# Side-chain replacements in a minibinder directed at Cmr5

The target was Cmr5 from an Ignavibacteriota bacterium, a protein associated with the type III-B CRISPR RAMP module. Its binding site was a largely helical surface, bordered by loops, on which basic and hydrophobic side chains lay close together.

Target sequence, possibly a single domain of the protein: MNKEILNKVKVSFAQGEREFQNAKQNLNVYYDGKIRTIARRAVGFYVDGYVIFTNKKHYGNSFMNHLRGLENDKTIPTEINNSASALTMKMKNEELTGKEAIKHAEILISFCKEELNKFIIKENRNEI

Starting sequence of the 64-residue minibinder: MDEKLLKARKEAKEKGEKYMDKEDFKILDEEMLEAIEHDDDEMLQDNIDEMKDRAEYEKEKRKR

Predicted starting complex, target first:
């Protein structure tokens, strides 16, 4: 991976992390809808980076497109598909709480981070 | 609530109803309604922008 691409990925991850921390720090202050929106946006920024190094641009551009991309991608673990689905399912059983949204966002964010680490390790080995 | 934002929501919904998947449209519209209930202009604007972005993506996808 060239350094410019890696920097773009890291910038997108940093934006996502700022949004994620905003949601976590205000969980008991903001109403649930605000937490859900911020959590989805946080994941959206992380997926912006994820699609760059995986070349999954077919997910689309909006944050909801990114979540639907993860939900429907058969090349990634079912746990990730399920958390992406859950993060968008306001009416699955009841309204998705802010705490539940943060839980699923954290799973999706951790996935993006782990996949970048795997990609960097793989790229370093191939440089030999 | 800012009347310009309420007009912007109406315009975004017209595009969303036309181009978005029904379930995704309902999700974003319900988030907009909750933002209105809480008089939260920033969250209303954020969800308007997401609906417009999604509708534009789906519109462009259909042109292929």
């Amino acid at each position: 991976m060239n350094k410019e691409i890696l920097n773009k990925v890291k910038v997108s991850f940093a934006q996502g992390e700022r949004e994620f921390q905003n949601a976590k720090q205000n969980l008991n202050v903001y109403y649930d809808g605000k937490i859900r929106t911020i959590a989805r946006r946080a994941v959206g920024f992380y997926v912006d980076g994820y699609v760059i190094f995986t070349n999954k641009k077919h997910y689309g551009n909006s944050f909801m497109n990114h979540l639907r991309g993860l939900e429907n991608d058969k090349t990634i673990p079912t746990e990730i598909n399920n958390s992406a689905s859950a993060l968008t399912m306001k009416m699955k059983n009841e309204e998705l709480t802010g705490k539940e949204a943060i839980k699923h966002a954290e799973i999706l964010i951790s996935f993006c981070k782990e996949e970048l680490n795997k990609f960097i390790i793989k790229e370093n080995r191939n440089e030999i | 609530m800012d009347e310009k934002l309420l007009k912007a929501r109406k315009e975004a919904k017209e595009k969303g109803e036309k181009y978005m998947d029904k379930e995704d449209f309902k999700i974003l519209d319900e988030e907009m309604l909750e933002a209105i209930e809480h008089d939260d202009d920033e969250m209303l604007q954020d969800n308007i922008d997401e609906m417009k972005d999604r509708a534009e993506y789906e519109k462009e996808k259909r042109k292929r």

The target presented Tyr31, Lys34, Arg36, Thr37, Arg40 and Arg41 in one stretch, Ser62 to Arg68 in another, and Thr88 to Glu95 in a third. The binder met them with its second and third helices and the connecting loop. Each variant was built on the best design so far, termed the current lead, and compared with it. All structures and binding effects were computed, and none was tested experimentally.

## 1. A35V

Here A35V sharply lowered predicted binding. Ala35, in the binder's second helix, had only grazed the target's Tyr31, yet the valine variant had no reliable docked arrangement. So marginal a contact did not explain the result, although a branched side chain may have crowded the site or suited the helix poorly. The starting design remained the lead.

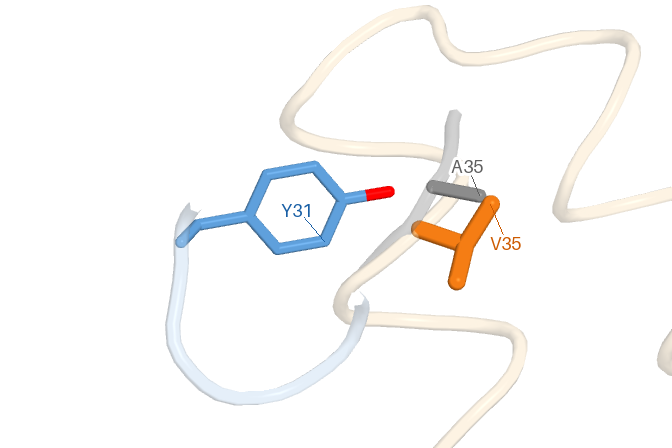
A35V beside the target's Tyr31, with the old side chain in gray, the new one in orange and target residues in blue. These views use one predicted model apiece and draw its polar contacts as dashes; the text follows the consensus of the predictions, so the two can differ.

## 2. D24R and L28V

The predicted consequence of D24R with L28V was greatly weakened binding. Both original residues, in the second helix, had rested against the target's Met64, and Asp24 had formed a salt bridge with its Arg68. The variant could not be placed with confidence and was discarded. Charge repulsion and a shorter hydrophobic side chain were both plausible causes, but their effects could not be separated.

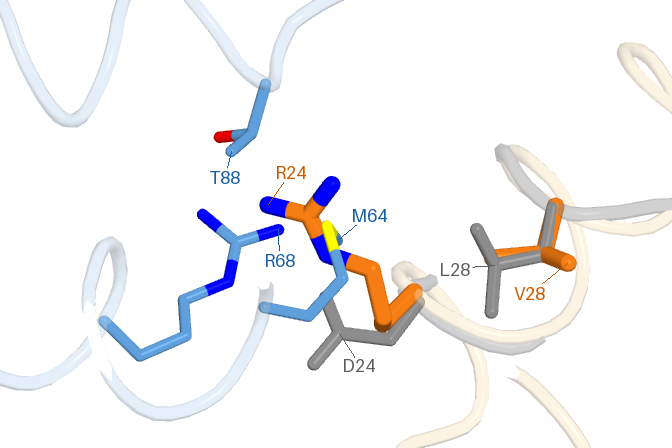
D24R and L28V, superposed on the earlier design's pose, with the target's Met64, Arg68 and Thr88.

## 3. E34Y

With E34Y in place, the binder was predicted to underperform the current lead. Glu34, in the second helix, had lain against the target's Tyr31, hydrogen-bonded to the Gly33 backbone and paired with Arg36 and Lys90. Tyrosine left the binding mode uncertain and was not kept. Those polar interactions apparently outweighed any repulsion between the glutamate and the target's nearby Glu95.

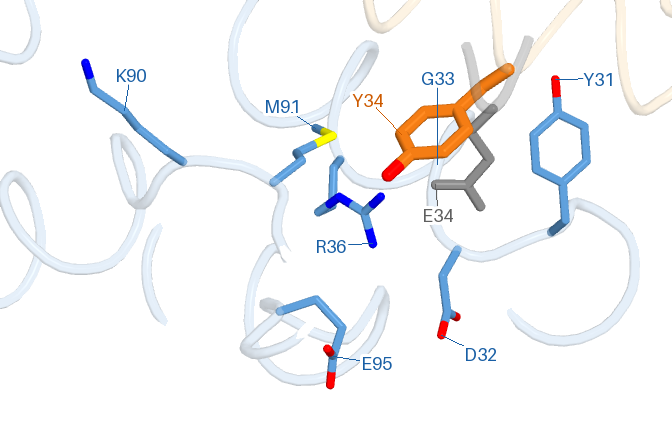
E34Y among the target's Tyr31, Gly33, Arg36, Lys90 and Glu95.

## 4. E50Y

Here E50Y reduced modeled binding. From the third helix, Glu50 had hydrogen-bonded to the target's Ser62 and to the backbone of Phe63 and Met64. Tyrosine still packed against the latter pair but kept only the hydrogen bond to Met64. Elsewhere, the binder's Ile27, Glu34 and Tyr57 lost contact with Met64, Lys90 and Gly60, respectively. A carboxylate seemed the better partner for this backbone, and Glu50 stayed.

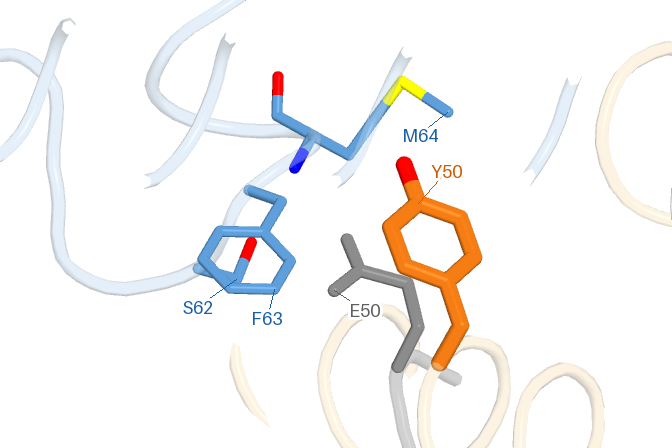
E50Y beside the target's Ser62, Phe63 and Met64.

## 5. D40Y

D40Y resulted in much weaker predicted binding. Asp40, in the binder's connecting loop, had packed against and hydrogen-bonded to the target's Tyr31 while forming a salt bridge with Lys34. Tyrosine offered bulk without the charge, which may explain why no dependable complex emerged. The lead was unchanged.

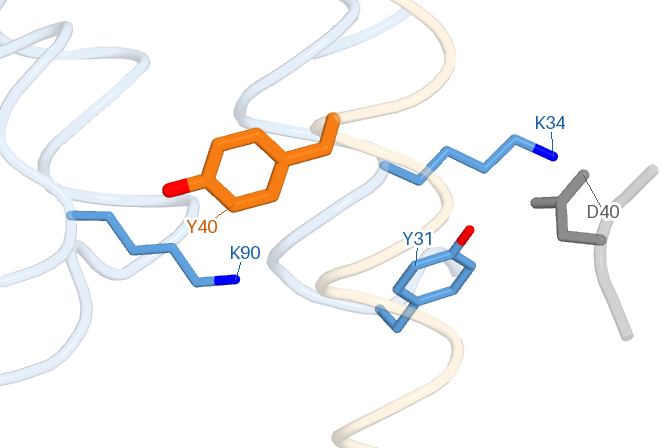
D40Y, overlaid on the earlier design's pose, with the target's Tyr31, Lys34 and Lys90.

## 6. E31K and D46E

Carrying E31K and D46E, the binder was expected to fall far short of the current lead. Glu31, in the second helix, had paired with the target's Arg36 and Arg40, and Asp46, in the third, with Arg41. The variant found no convincing position and was dropped. Placing lysine among arginines was the more obvious liability, although lengthening the acid at position 46 could also have contributed.

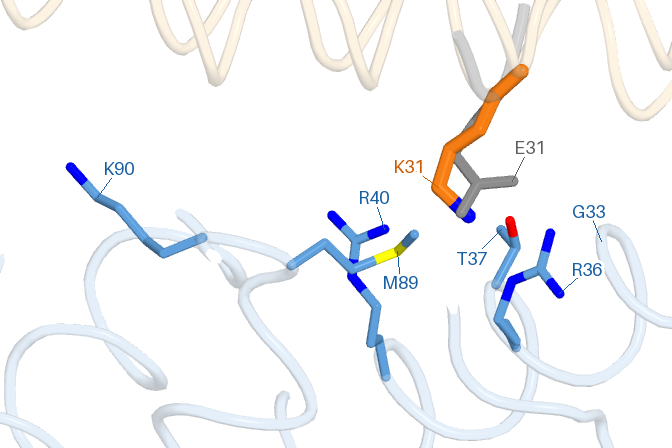
E31K near the target's Gly33, Arg36, Thr37 and Arg40.

## 7. E50I

Here E50I lowered computed binding substantially. Isoleucine could make none of the side-chain hydrogen bonds that Glu50 had made with the target's Ser62, Phe63 and Met64, and no reliable pose was obtained. Its poorer showing than tyrosine, which had retained a backbone hydrogen bond, suggested that packing alone was insufficient here. Glutamate was again retained.

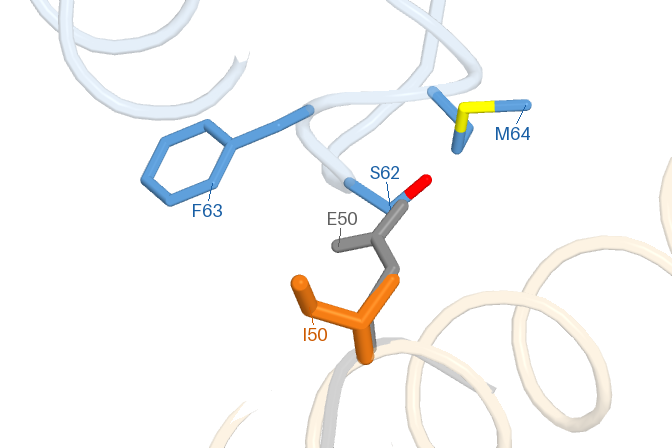
E50I, superposed on the earlier design's pose, with the target's Ser62, Phe63 and Met64.

## 8. E34I

The modeled consequence of E34I was weakened binding. Isoleucine preserved the packing against the target's Tyr31 but gave up the hydrogen bond to Gly33 and the salt bridges to Arg36 and Lys90. The binder's Glu30 also ceased to rest on Lys90. As with tyrosine, nonpolar surface seemed a poor substitute for the carboxylate, and the lead stood.

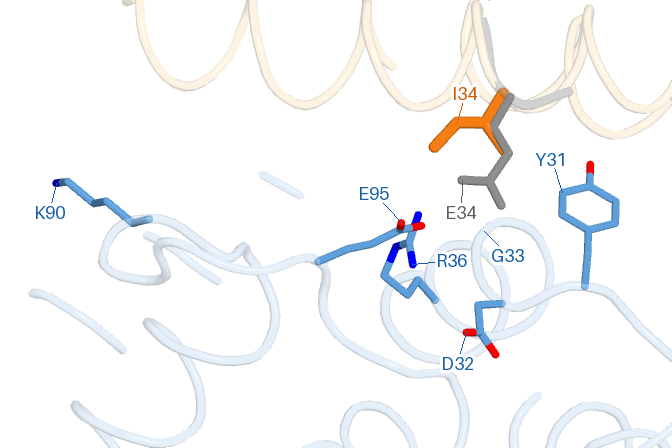
E34I with the target's Tyr31, Gly33, Arg36, Lys90 and Glu95.

## 9. I27F

With I27F in place, the binder was predicted to outbind the current lead. Ile27, in the second helix, had contacted the target's Met64 and Thr88; phenylalanine kept both and also reached Arg40, probably filling the space more completely. The binder's Asn47 gained a hydrogen bond to Arg40, while Asp53 and Arg54 settled against Ser62 and Met64, respectively. Glu34 lost its salt bridge to Lys90, and Glu50 its Ser62 hydrogen bond and Met64 packing. This variant became the lead.

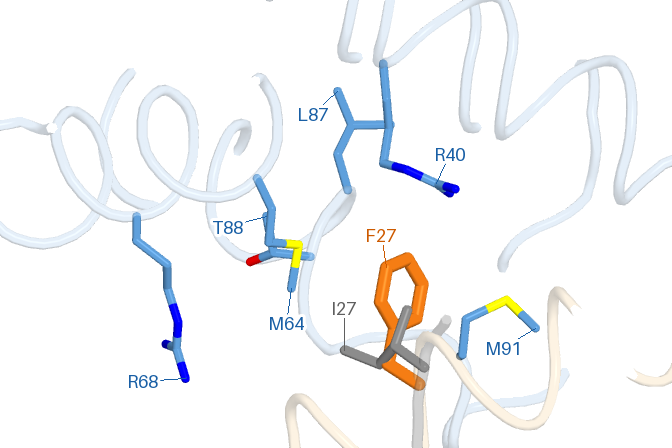
I27F among the target's Arg40, Met64, Leu87 and Thr88.

## 10. D24K

Here D24K markedly lowered predicted binding. Lysine abandoned the aspartate's contacts with the target's Met64 and Arg68, instead pairing with Glu71 and hydrogen-bonding to Thr88. The binder's Phe27 and Arg54 also came away from Met64, although Glu50 regained it. The new polar contacts apparently did not compensate for this disturbance. In keeping with the earlier variant containing D24R, a positive charge seemed ill suited here, and Asp24 was kept.

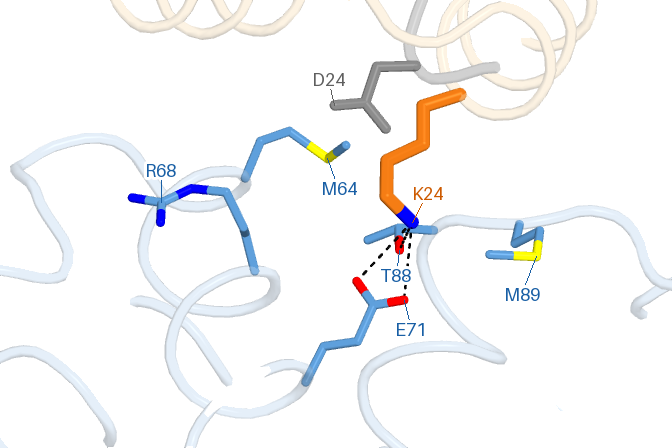
D24K with the target's Met64, Arg68, Glu71 and Thr88.

## 11. F27V and E42W

Together, F27V and E42W led to greatly weakened binding in the model. Valine replaced the ring that had spanned the target's Arg40, Met64 and Thr88, while tryptophan removed a third-helix salt bridge to Arg41. The variant had no well-defined placement and was set aside. Lost packing, lost charge or both could have been responsible.

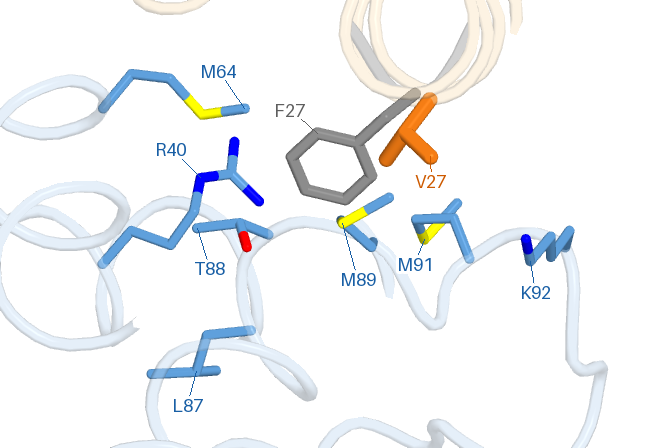
F27V, overlaid on the earlier design's pose, with the target's Arg40, Met64, Thr88 and Met89.

## 12. E31H and M43E

With E31H and M43E in place, the binder was predicted to trail the current lead by a wide margin. Histidine touched the target's Gly33 and hydrogen-bonded to Arg36, but the salt bridges to Arg36 and Arg40 were gone. In the third helix, glutamate kept methionine's packing against Lys34 and Thr37 and hydrogen-bonded to the latter, but lost Ile38. The binder's Glu34 and Asn47 also lost hydrogen bonds to Gly33 and Thr37, respectively. Neither replacement could be blamed alone, and neither was kept.

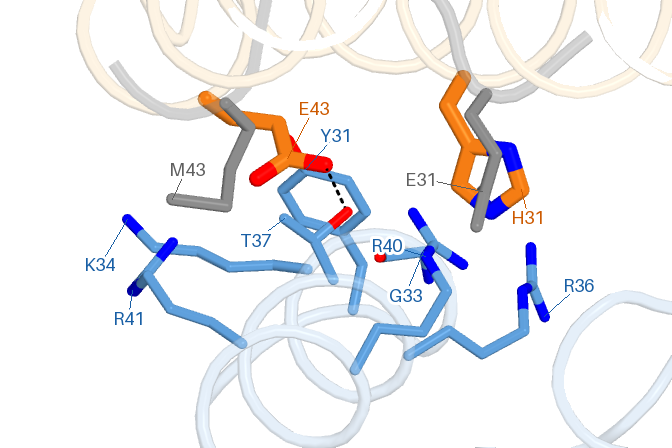
E31H and M43E facing the target's Gly33, Lys34, Arg36, Thr37 and Arg40.

## 13. R54Y

Here R54Y raised predicted binding. Arg54, in the third helix, had packed against the target's Met64 and Arg68 and hydrogen-bonded to Asn65, but had placed its positive charge close to that of Arg68. Tyrosine kept only the Met64 contact, so relief of repulsion was a likely benefit. The binder's Leu28 also returned to Met64 and Glu50 re-engaged Ser62, while Tyr57 lost a hydrogen bond to the His58 backbone. The new lead carried Phe27 and Tyr54.

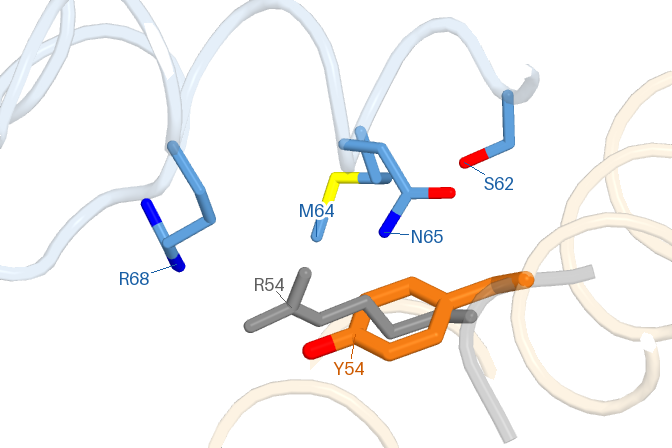
R54Y with the target's Ser62, Met64, Asn65 and Arg68.

## 14. A35V

The predicted consequence of A35V, now made alongside Phe27 and Tyr54, was severely weakened binding. Alanine again made only glancing contact with the target's Tyr31, and valine again left the docking unresolved. The repetition supported keeping the small side chain, although the contacts still did not reveal why.

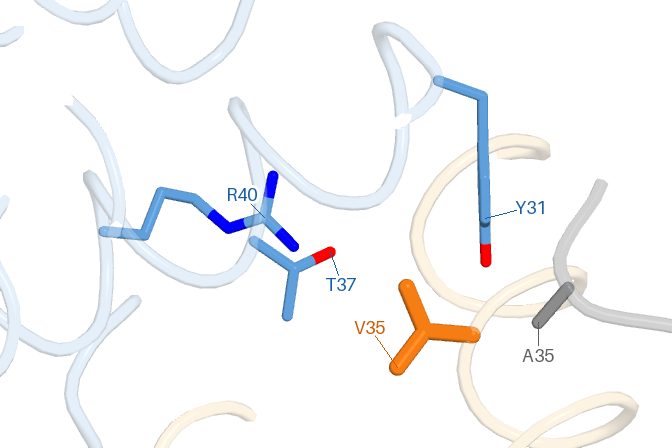
A35V, superposed on the earlier design's pose, with the target's Tyr31, Thr37 and Arg40.

## 15. E30Y and Y54T

With E30Y and Y54T in place, the binder was expected to outperform the current lead. Glu30, in the second helix, had by then no persistent target contact, whereas tyrosine lay against the target's Met89 and hydrogen-bonded to Glu95. Thr54 preserved the Met64 packing and added a hydrogen bond to Ser62. The binder's Glu58 gained a hydrogen bond to Asn65, while Glu50 and Asp53 stopped packing against Ser62. The gain could not be apportioned between the replacements, but position 54 evidently did not require a ring. Both were carried forward with Phe27.

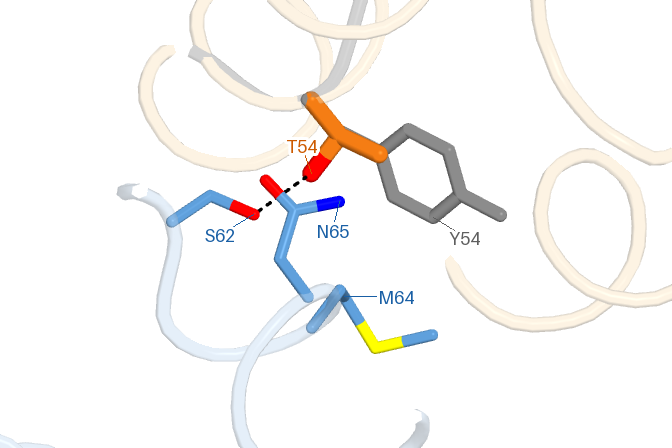
Y54T beside the target's Ser62, Met64 and Asn65.

## 16. D40G

Here D40G greatly reduced modeled binding. Glycine removed the side chain that had engaged the target's Tyr31 and Lys34, and may also have loosened the binder's loop. No trustworthy pose was found, and the lead was retained. Since tyrosine had fared similarly, excess bulk could not be the only difficulty at this position.

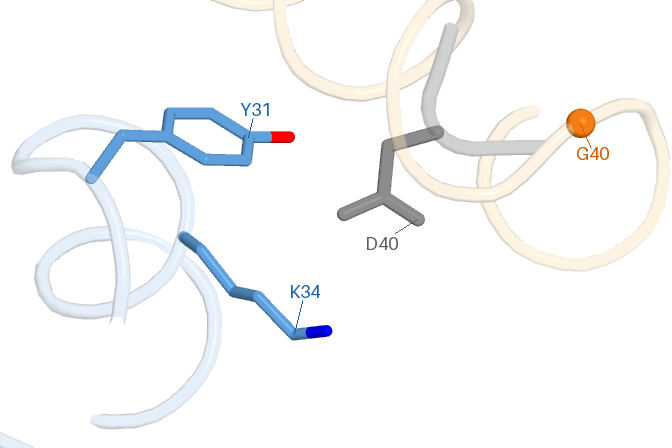
D40G, overlaid on the earlier design's pose, with the target's Tyr31 and Lys34.

## 17. E34D and H38R

The outcome of E34D with H38R was much weaker predicted binding. Glu34 and His38, both in the second helix, had rested against the target's Tyr31, with the glutamate also reaching Gly33 and Arg36. The variant could not be docked reliably and was discarded. Aspartate may have been too short, or arginine unwelcome near the target's basic residues, but the pairing left the cause open.

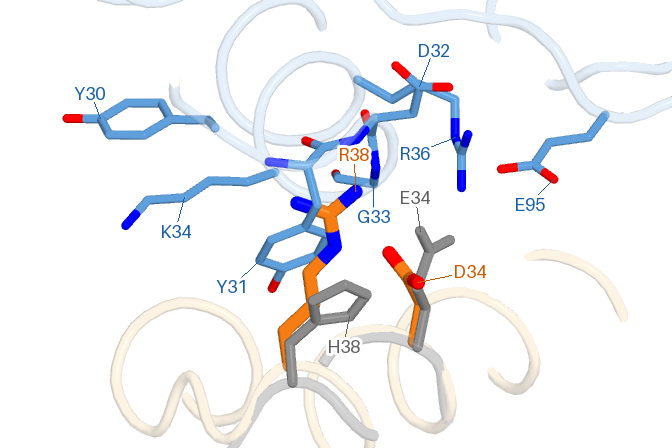
E34D and H38R, superposed on the earlier design's pose, with the target's Tyr31, Gly33, Lys34 and Arg36.

## 18. D40A

With D40A in place, the binder was predicted to perform far below the current lead. Alanine, less flexible than glycine, likewise gave no settled binding mode, and Asp40 stayed. All the replacements tried here had removed the carboxylate, pointing to its interactions with the target's Tyr31 and Lys34 as the probable requirement.

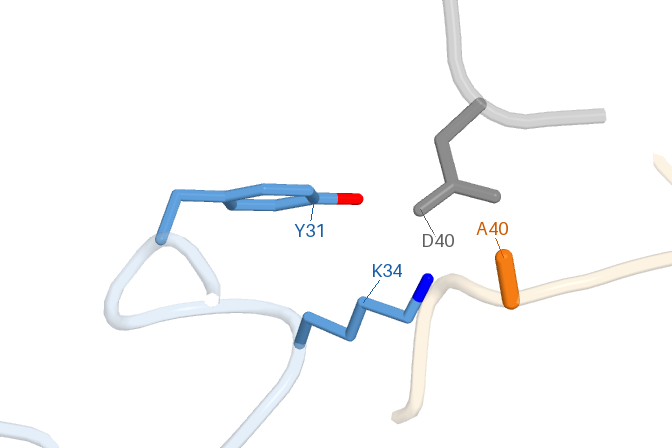
D40A, overlaid on the earlier design's pose, with the target's Tyr31 and Lys34.

## 19. N47D

Here N47D lowered predicted binding steeply. Asn47, in the third helix, had hydrogen-bonded to the target's Thr37 and Arg40; aspartate formed a salt bridge with Arg40 but lost Thr37. The binder's Asp46 no longer packed against Arg41 and Glu58 lost its bond to Asn65, although Tyr57 regained the His58 backbone. An amide can both donate and accept hydrogen bonds, and may have fitted better than another charge in this already acidic part of the binder. The replacement was not kept.

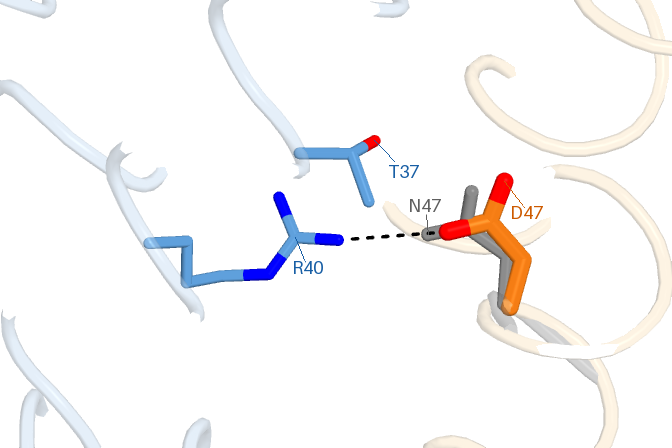
N47D facing the target's Thr37 and Arg40.

## The final design and the preferences of the site

The best design was variant 15, which differed from the start by I27F, E30Y and R54T. Its interface was modeled with confidence, and its predicted binding was far better than that of the starting design.

Final sequence: MDEKLLKARKEAKEKGEKYMDKEDFKFLDYEMLEAIEHDDDEMLQDNIDEMKDTAEYEKEKRKR

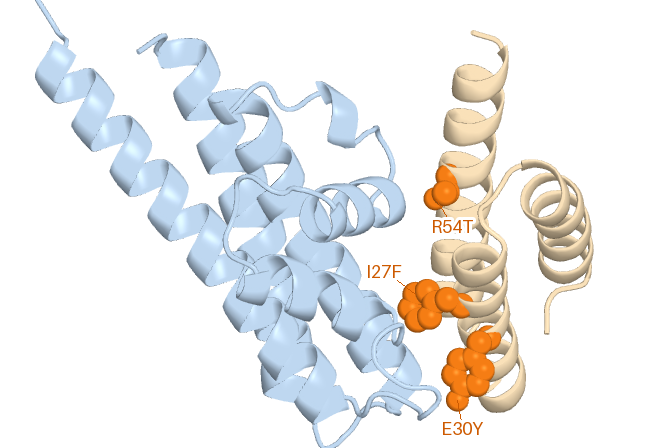
The final complex, with the target in pale blue, the binder in pale orange and side chains differing from the start as orange spheres.

The predictions favored a binder that met the target's basic residues with well-placed acids: Asp24 at Arg68, Glu31 at Arg36 and Arg40, Glu34 at Arg36, and Asp40 at Lys34 and Tyr31. The binder's Glu50 suited the backbone of the target's Phe63 and Met64. Single replacements supported positions 24, 34, 40 and 50 directly, whereas Glu31 was changed only in combination, as were Leu28, His38, Met43 and Asp46.

Around the target's Met64, the models preferred an aromatic ring at binder position 27 and an uncharged residue at 54. Tyr30, reaching the target's Met89 and Glu95, was favorable in company with Thr54. The predictions also favored keeping alanine at 35 and a neutral amide at 47. They argued against positive charges near the target's arginines, against trading hydrogen-bonded carboxylates for hydrophobic side chains, and against assuming that a new salt bridge would repay the contacts it displaced.